Biochemist: The target is a thermonuclease from Microbulbifer: MKKLLLLCVFSTTLQAAPLTNFQIIDGDTVHGYIGSEYTEIRLQCIDAPETYPSTQSHGPESTQTLIDLLSYGPVDFQSTGRDQYGRETGYLFVNGYNINQEMVARGAAWNYAYYCGNKFELEQDIAYYSNLGLWEDSAPKDPYCFRKNLDRDFCYYNPENNFVLDD

The starting binder is a nanobody, numbered sequentially along its chain: QVQLVESGGGLVRTGGSLRLSCAASGSNSFILFAKWYRQAPGLQREWIATILSFSYGDYASSVEGRFTGSRENEETVYLYLNNLEPEDTAVYYCEVFDRRTKKSYWGQGTQVTVSS

Predicted starting complex, target first:
Amino acid sequence: MKKLLLLCVFSTTLQAAPLTNFQIIDGDTVHGYIGSEYTEIRLQCIDAPETYPSTQSHGPESTQTLIDLLSYGPVDFQSTGRDQYGRETGYLFVNGYNINQEMVARGAAWNYAYYCGNKFELEQDIAYYSNLGLWEDSAPKDPYCFRKNLDRDFCYYNPENNFVLDD
Amino acid sequence: QVQLVESGGGLVRTGGSLRLSCAASGSNSFILFAKWYRQAPGLQREWIATILSFSYGDYASSVEGRFTGSRENEETVYLYLNNLEPEDTAVYYCEVFDRRTKKSYWGQGTQVTVSS
Repeated sequence: MKKLLLLCVFSTTLQAAPLTNFQIIDGDTVHGYIGSEYTEIRLQCIDAPETYPSTQSHGPESTQTLIDLLSYGPVDFQSTGRDQYGRETGYLFVNGYNINQEMVARGAAWNYAYYCGNKFELEQDIAYYSNLGLWEDSAPKDPYCFRKNLDRDFCYYNPENNFVLDD
Repeated sequence: QVQLVESGGGLVRTGGSLRLSCAASGSNSFILFAKWYRQAPGLQREWIATILSFSYGDYASSVEGRFTGSRENEETVYLYLNNLEPEDTAVYYCEVFDRRTKKSYWGQGTQVTVSS
């Protein structure tokens, strides 16, 4: 007696699900529904200029950019986990484009290096050297530093510290 | 030193299409972003498109909906010109910002001629 062993191989790729009836809270926070479940979403690997309790330069513009990007079509959410506040973390997609990535490339948010290393560093360089969005300011401050009222060297982007792809 | 070569221009009839190419030479070239310009005879050079790495671009109103940019790889970007009209006749230039050198570079231009 011999049976055929059917091997089910599960992909490690996270599956995206539709996000519906959503409200954009700020440049890195969206609330909405995954199926019937109310879900608070933190866009992973980006850090948007602050809008609450104090407004940072380009905070409202960052929020508006996210509104505009999510208006282009149906929104899908790919969860990567939960943060320390219980929010779902992950990526938003519209028409197959990663919206977290697009926010950084347009200068609407920083690459969040503390949590994600160099994940969107290329996109940040695109925005930085093109003077897009928040990079129109002469000395944009990291949103963490703005919230903490810090003024230290690490509060300011220095692309000379970036990964160099070759040489 | 990064060297750029535009190509893909030519003579095309009204309503036709072309694909312009902007290719960086050098073993370590890395186009961070590109801008396209054109210059008709006797006129000032005008910006027409900025090509970001994600297929999204920003376009002048005169070409939006007809022209589409894309990035082929780290060394090459394209501009697809569709529904061409005689007023699109110009020399087309690309300007690229190279990530490694942190400088902008220009190509020599490629002629596009649109006939009735």

Structural biologist: All structures and binding effects here are computed predictions, not experimental measurements.

Biochemist: In the binder's CDR3, Phe97 rests against the target's Tyr129. Is Phe97Tyr likely to harm binding?

Structural biologist: Yes, likely harmful, so the starting design remains the parent. The mutant cannot be placed reliably on the target, leaving it a guess that the added hydroxyl fits poorly beside Tyr129.

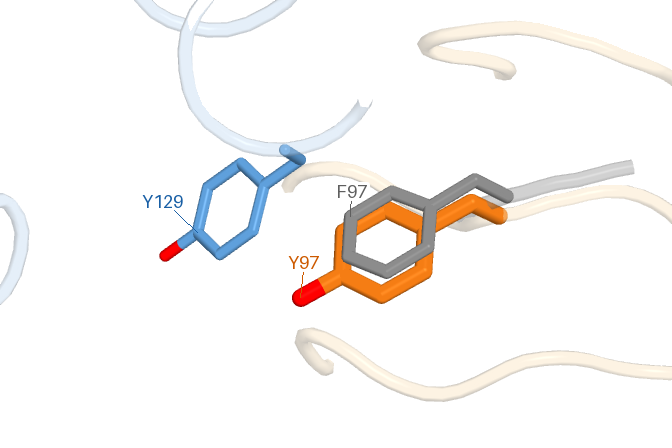
Phe97Tyr beside target Tyr129, with the old side chain gray, the new one orange and the target blue. Throughout, dashed lines are the polar contacts of just the one model drawn; the description keeps to bonds found in a majority of the models.

Biochemist: Asp58, in CDR2, has no stable target contact. How do you rate Asp58Glu?

Structural biologist: Beneficial, most likely, and this becomes the parent. Glutamate keeps the charge but reaches farther, just grazing target Leu132, which hardly explains the gain.

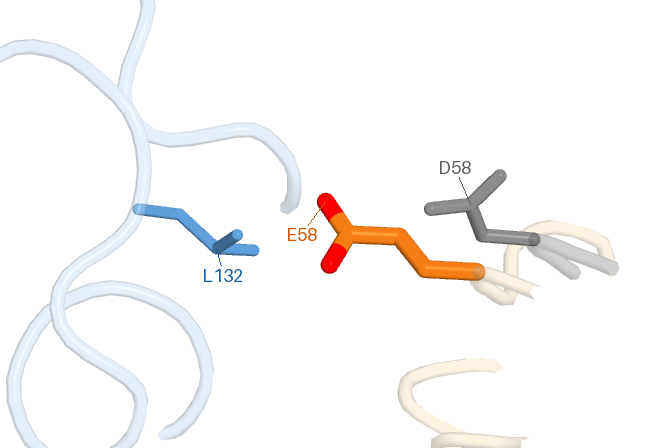
Asp58Glu with target Leu132.

Biochemist: Binder Tyr56 lies against target Arg106, while Lys102 in CDR3 touches target Tyr129 and forms a salt bridge with Glu160. Does Tyr56Phe/Lys102Tyr bind more tightly than the parent?

Structural biologist: No, far less tightly by prediction, so neither is kept. No reliable pose emerges. Losing the salt bridge is a plausible cause, though this mutant cannot separate the substitutions.

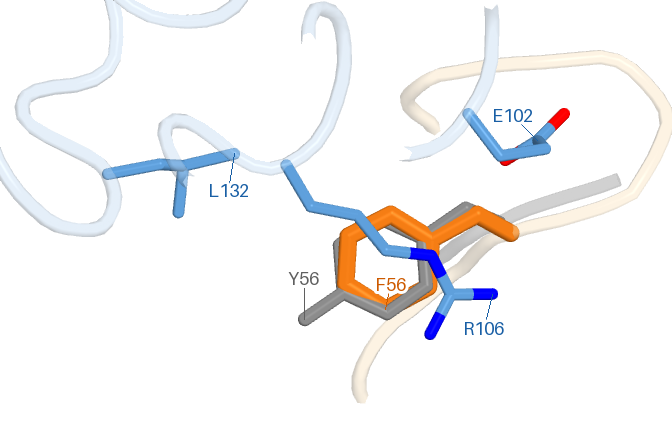
Tyr56Phe with target Glu102, Arg106 and Leu132.

Biochemist: Phe54, in CDR2, sits against target Tyr97. Does binding survive Phe54Pro intact?

Structural biologist: Yes, and it is predicted to improve, so proline stays. It only brushes Tyr97; perhaps stiffening the loop is worth more than the aromatic contact.

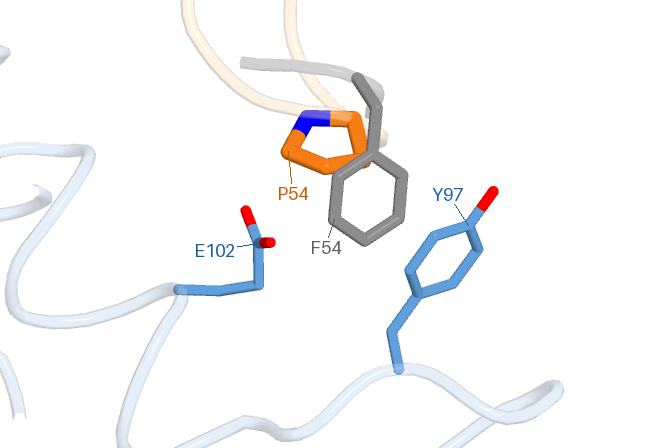
Phe54Pro with target Tyr97 and Glu102.

Biochemist: Leu52, also in CDR2, meets target Ile126 and Leu132. Is Leu52Tyr a weaker or stronger partner?

Structural biologist: Stronger, the prediction suggests, and it carries forward. Tyrosine contacts target Ser130 and Leu132, although binder Ser53 loses a hydrogen bond to target Glu102. The larger ring may cover this mostly nonpolar patch better.

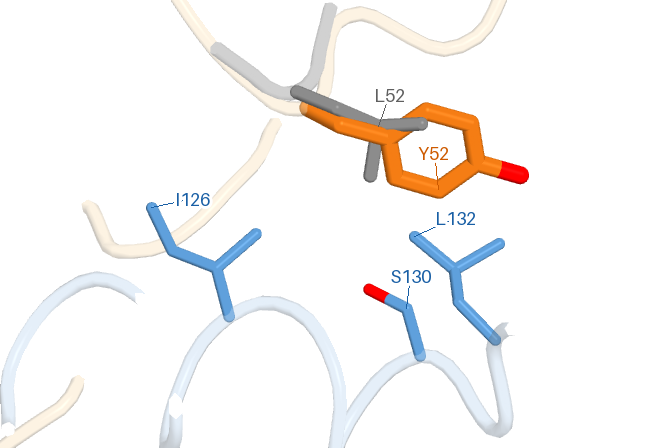
Leu52Tyr with target Ile126, Ser130 and Leu132.

Biochemist: Binder Ser53 now only skims target Glu102 and Ala105. Is Ser53Ala likely to hurt?

Structural biologist: Yes, likely harmful, and it is dropped. Alanine skims the same residues, while binder Phe33 loses contact with target Ser130. The hydroxyl may help near the acidic Glu102, but these faint contacts settle little.

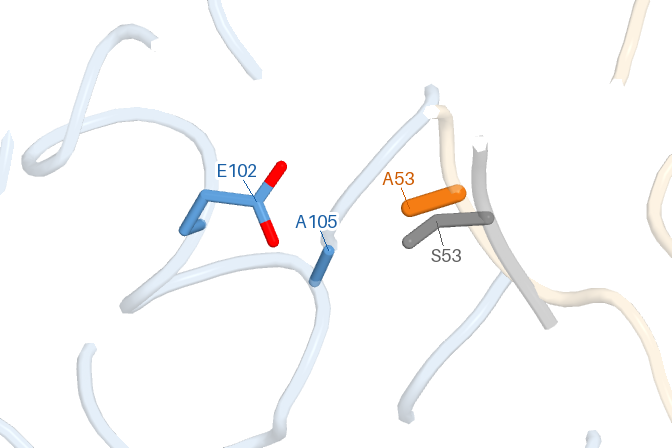
Ser53Ala with target Glu102 and Ala105.

Biochemist: Phe33, in CDR1, lies on target Tyr129 and Ser130. How would you rate Phe33Met?

Structural biologist: Harmful, most likely, so phenylalanine stays. Methionine reaches both residues, but a flexible chain may fit Tyr129 less well than a flat ring does.

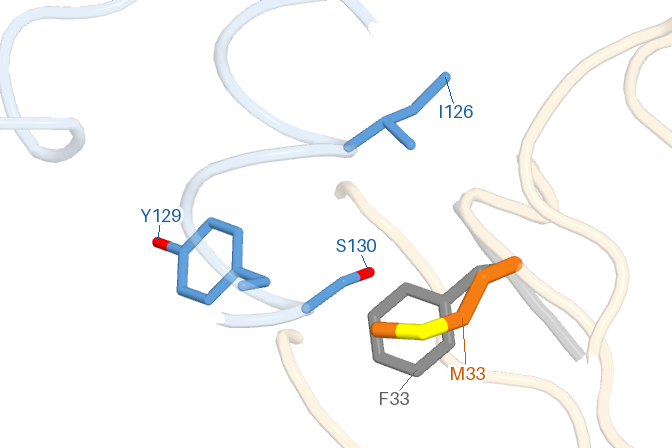
Phe33Met with target Ile126, Tyr129 and Ser130.

Biochemist: Leu32 in CDR1 nestles against target Asp125, Ile126 and Tyr129. Ser55 in CDR2 touches target Tyr97 and hydrogen-bonds to Glu102. Does Leu32Ile/Ser55Phe bind more tightly than the parent?

Structural biologist: No, the modelled binding is far weaker, and the parent stands. Ile32 keeps the same neighbors, and Phe55 touches Tyr97 and Glu102 without the hydrogen bond. Binder Arg99 gains packing against target Asp125, but binder Phe33 loses Tyr129. Altered branching at 32 or bulk at 55 could be disturbing the fit.

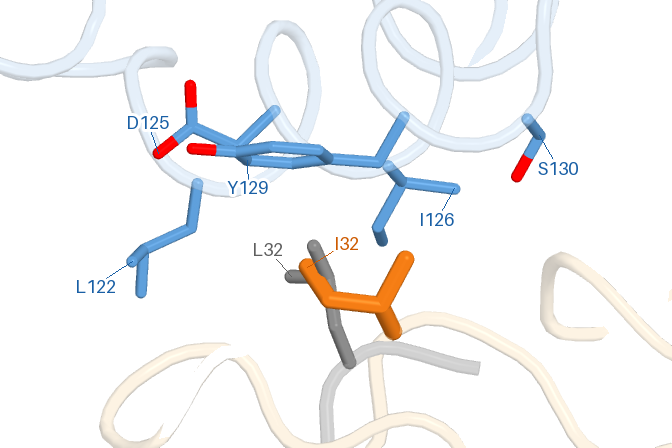
Leu32Ile with target Asp125, Ile126, Tyr129 and their neighbors.

Biochemist: Back to binder Ser53, with its light touch on target Glu102 and Ala105. Does binding survive Ser53Thr?

Structural biologist: Yes, and it is expected to improve, making this the parent. Threonine grazes those two and target Ile126. Unlike alanine it retains a hydroxyl, and its extra methyl may steady the loop or fill a little space.

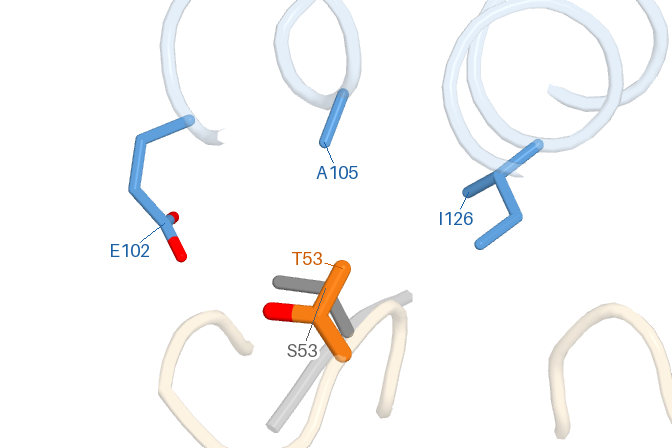
Ser53Thr with target Glu102, Ala105 and Ile126.

Biochemist: Binder Tyr52 now covers target Ile126, Ser130 and Leu132. Is Tyr52Ser a weaker or stronger partner?

Structural biologist: Much weaker, as modelled, so tyrosine remains. Serine scarcely reaches Ile126 and loses the other two, suggesting that this patch needs a large side chain.

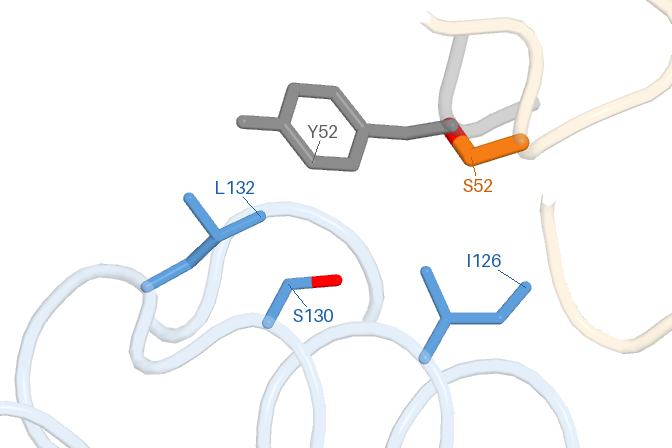
Tyr52Ser with target Ile126, Ser130 and Leu132.

Biochemist: Take that same tyrosine together with CDR3's Arg99, which forms salt bridges with target Glu121 and Asp125 and leans on Leu122. Is Tyr52Phe/Arg99Ser likely to be harmful?

Structural biologist: Yes, likely very harmful, and both are discarded. Phe52 keeps all three of tyrosine's contacts, whereas Ser99 holds none consistently. That points toward the lost salt bridges, though neither substitution is isolated.

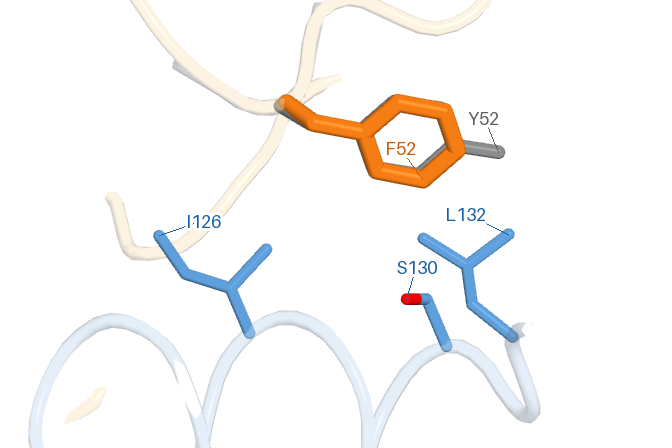
Tyr52Phe with target Ile126, Ser130 and Leu132.

Biochemist: Binder Leu32 still meets target Asp125, Ile126 and Tyr129. How do you rate Leu32Thr?

Structural biologist: Very harmful, most likely, so leucine stays. Threonine retains only Ile126, binder Phe30 loses target Leu122, and binder Tyr52 loses target Ser130. Binder Thr53 gains a hydrogen bond to target Glu102, and binder Glu74 and Arg99 gain packing against target Leu122 and Asp125, respectively. These apparently cannot offset a shorter, polar side chain on the target's helix.

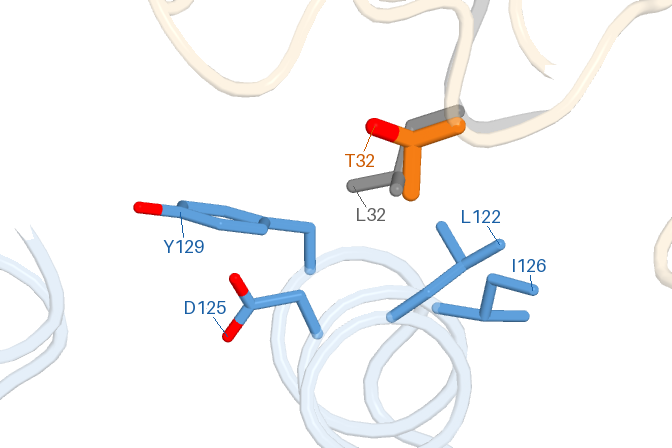
Leu32Thr with target Leu122, Asp125, Ile126 and Tyr129.

Biochemist: Binder Arg99 has its links to target Glu121, Asp125 and Leu122. Does Arg99Pro bind more tightly than the parent?

Structural biologist: No, less tightly by prediction, and it is set aside. Proline contacts target Tyr129 and Phe163 instead. Binder Phe30 and Arg100 also pick up Phe163, while Phe30 leaves Leu122 and binder Lys102 leaves Tyr129. The new packing seems not to replace the charge pairing.

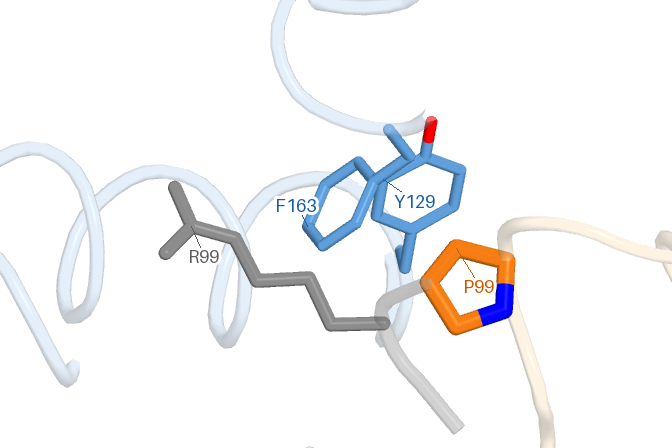
Arg99Pro with target Tyr129 and Phe163, the old binder overlaid on the new pose.

Biochemist: Binder Ser55 touches target Tyr97 and hydrogen-bonds to Glu102, and binder Tyr56 rests on target Arg106. Does binding survive Ser55Ala/Tyr56Phe intact?

Structural biologist: Yes, and the computed binding improves, so both carry forward. Ala55 sits against Tyr97 and Glu102, binder Thr53 now hydrogen-bonds to Glu102, and Phe56 touches target Leu132 as well as Arg106. Better nonpolar packing by either may help. Phe56's presence here also suggests that Lys102Tyr was the trouble in the earlier pair.

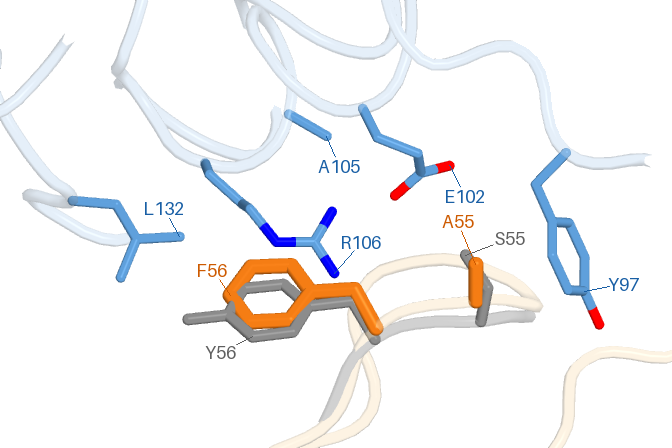
Ser55Ala/Tyr56Phe with target Tyr97, Glu102, Ala105, Arg106 and Leu132.

Biochemist: Neither Gly57 in CDR2 nor Ser104 in CDR3 has a lasting target contact. Is Gly57Ile/Ser104Asn a weaker or stronger partner?

Structural biologist: Stronger, it appears from the prediction, and it becomes the parent. Neither new residue engages the target steadily, but binder Ala55 gains a backbone hydrogen bond to target Arg106. The effect may be indirect, through loop shape, and could come from either substitution.

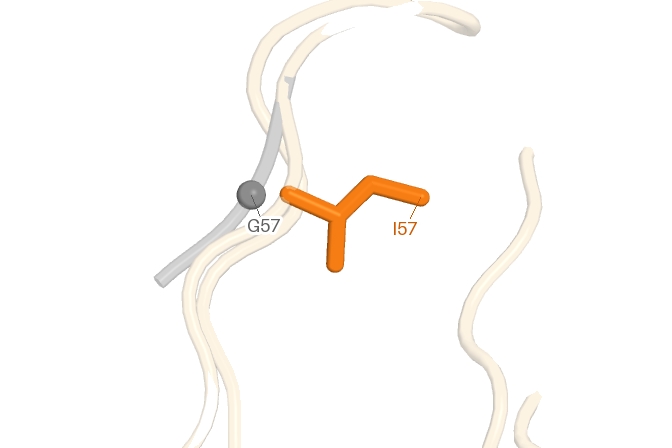
Gly57Ile, with no target residue near enough to draw.

Biochemist: Binder Tyr52 now contacts target Ile126 and Leu132, and binder Phe56 contacts target Arg106 and Leu132. Is reverting both, Tyr52Leu/Phe56Tyr, likely to harm binding?

Structural biologist: Yes, likely harmful, so the parent is retained. Leu52 keeps both neighbors, but Tyr56 holds only Arg106. Poorer coverage of Leu132 may be the reason, with each substitution's share unknown.

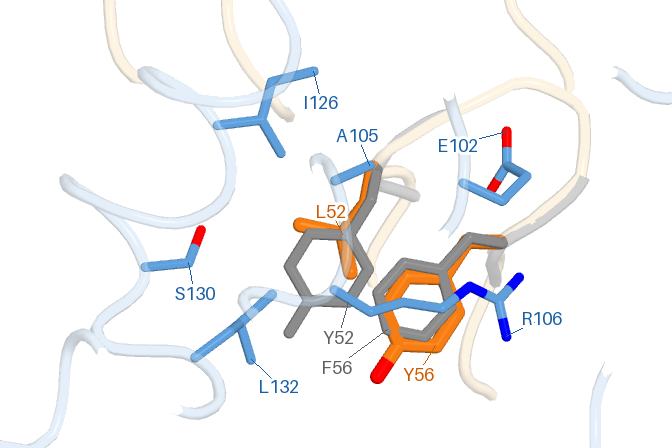
Tyr52Leu/Phe56Tyr with target Arg106, Ile126, Leu132 and nearby residues.

Biochemist: Which design is best overall?

Structural biologist: The one carrying Leu52Tyr/Ser53Thr/Phe54Pro/Ser55Ala/Tyr56Phe/Gly57Ile/Asp58Glu/Ser104Asn, predicted to bind far better than the start, with a confidently modelled interface: QVQLVESGGGLVRTGGSLRLSCAASGSNSFILFAKWYRQAPGLQREWIATIYTPAFIEYASSVEGRFTGSRENEETVYLYLNNLEPEDTAVYYCEVFDRRTKKNYWGQGTQVTVSS

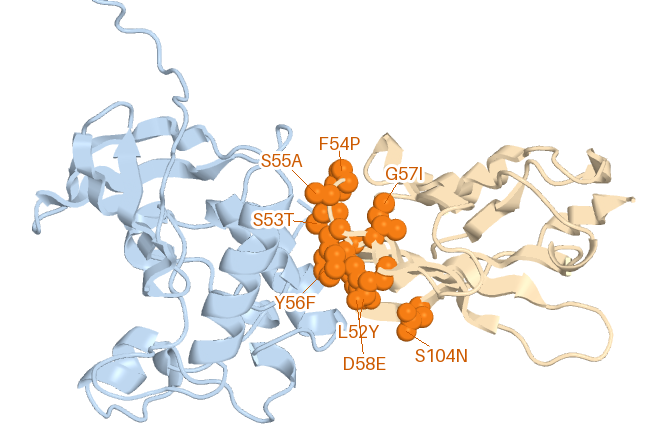
The final complex, with the target pale blue, the binder pale orange and side chains that differ from the start as orange spheres.

Biochemist: What does this target want from a binder?

Structural biologist: The predictions favor hydrophobic cover over the target's helical Leu122, Ile126 and Tyr129 and the nearby Leu132. On the binder, that means leucine at 32, phenylalanine at 30, 33, 56 and 97, and tyrosine at 52, although position 30 is never varied. They also favor positive charges: binder Arg99 facing target Glu121 and Asp125, and binder Lys102 facing target Glu160.

In CDR2, they favor threonine at 53 to hydrogen-bond with target Glu102, proline at 54 and probably a small residue at 55. They argue against small polar residues at 32 or 52, methionine at 33, tyrosine at 97, and giving up the charge at 99 or, less certainly, at 102.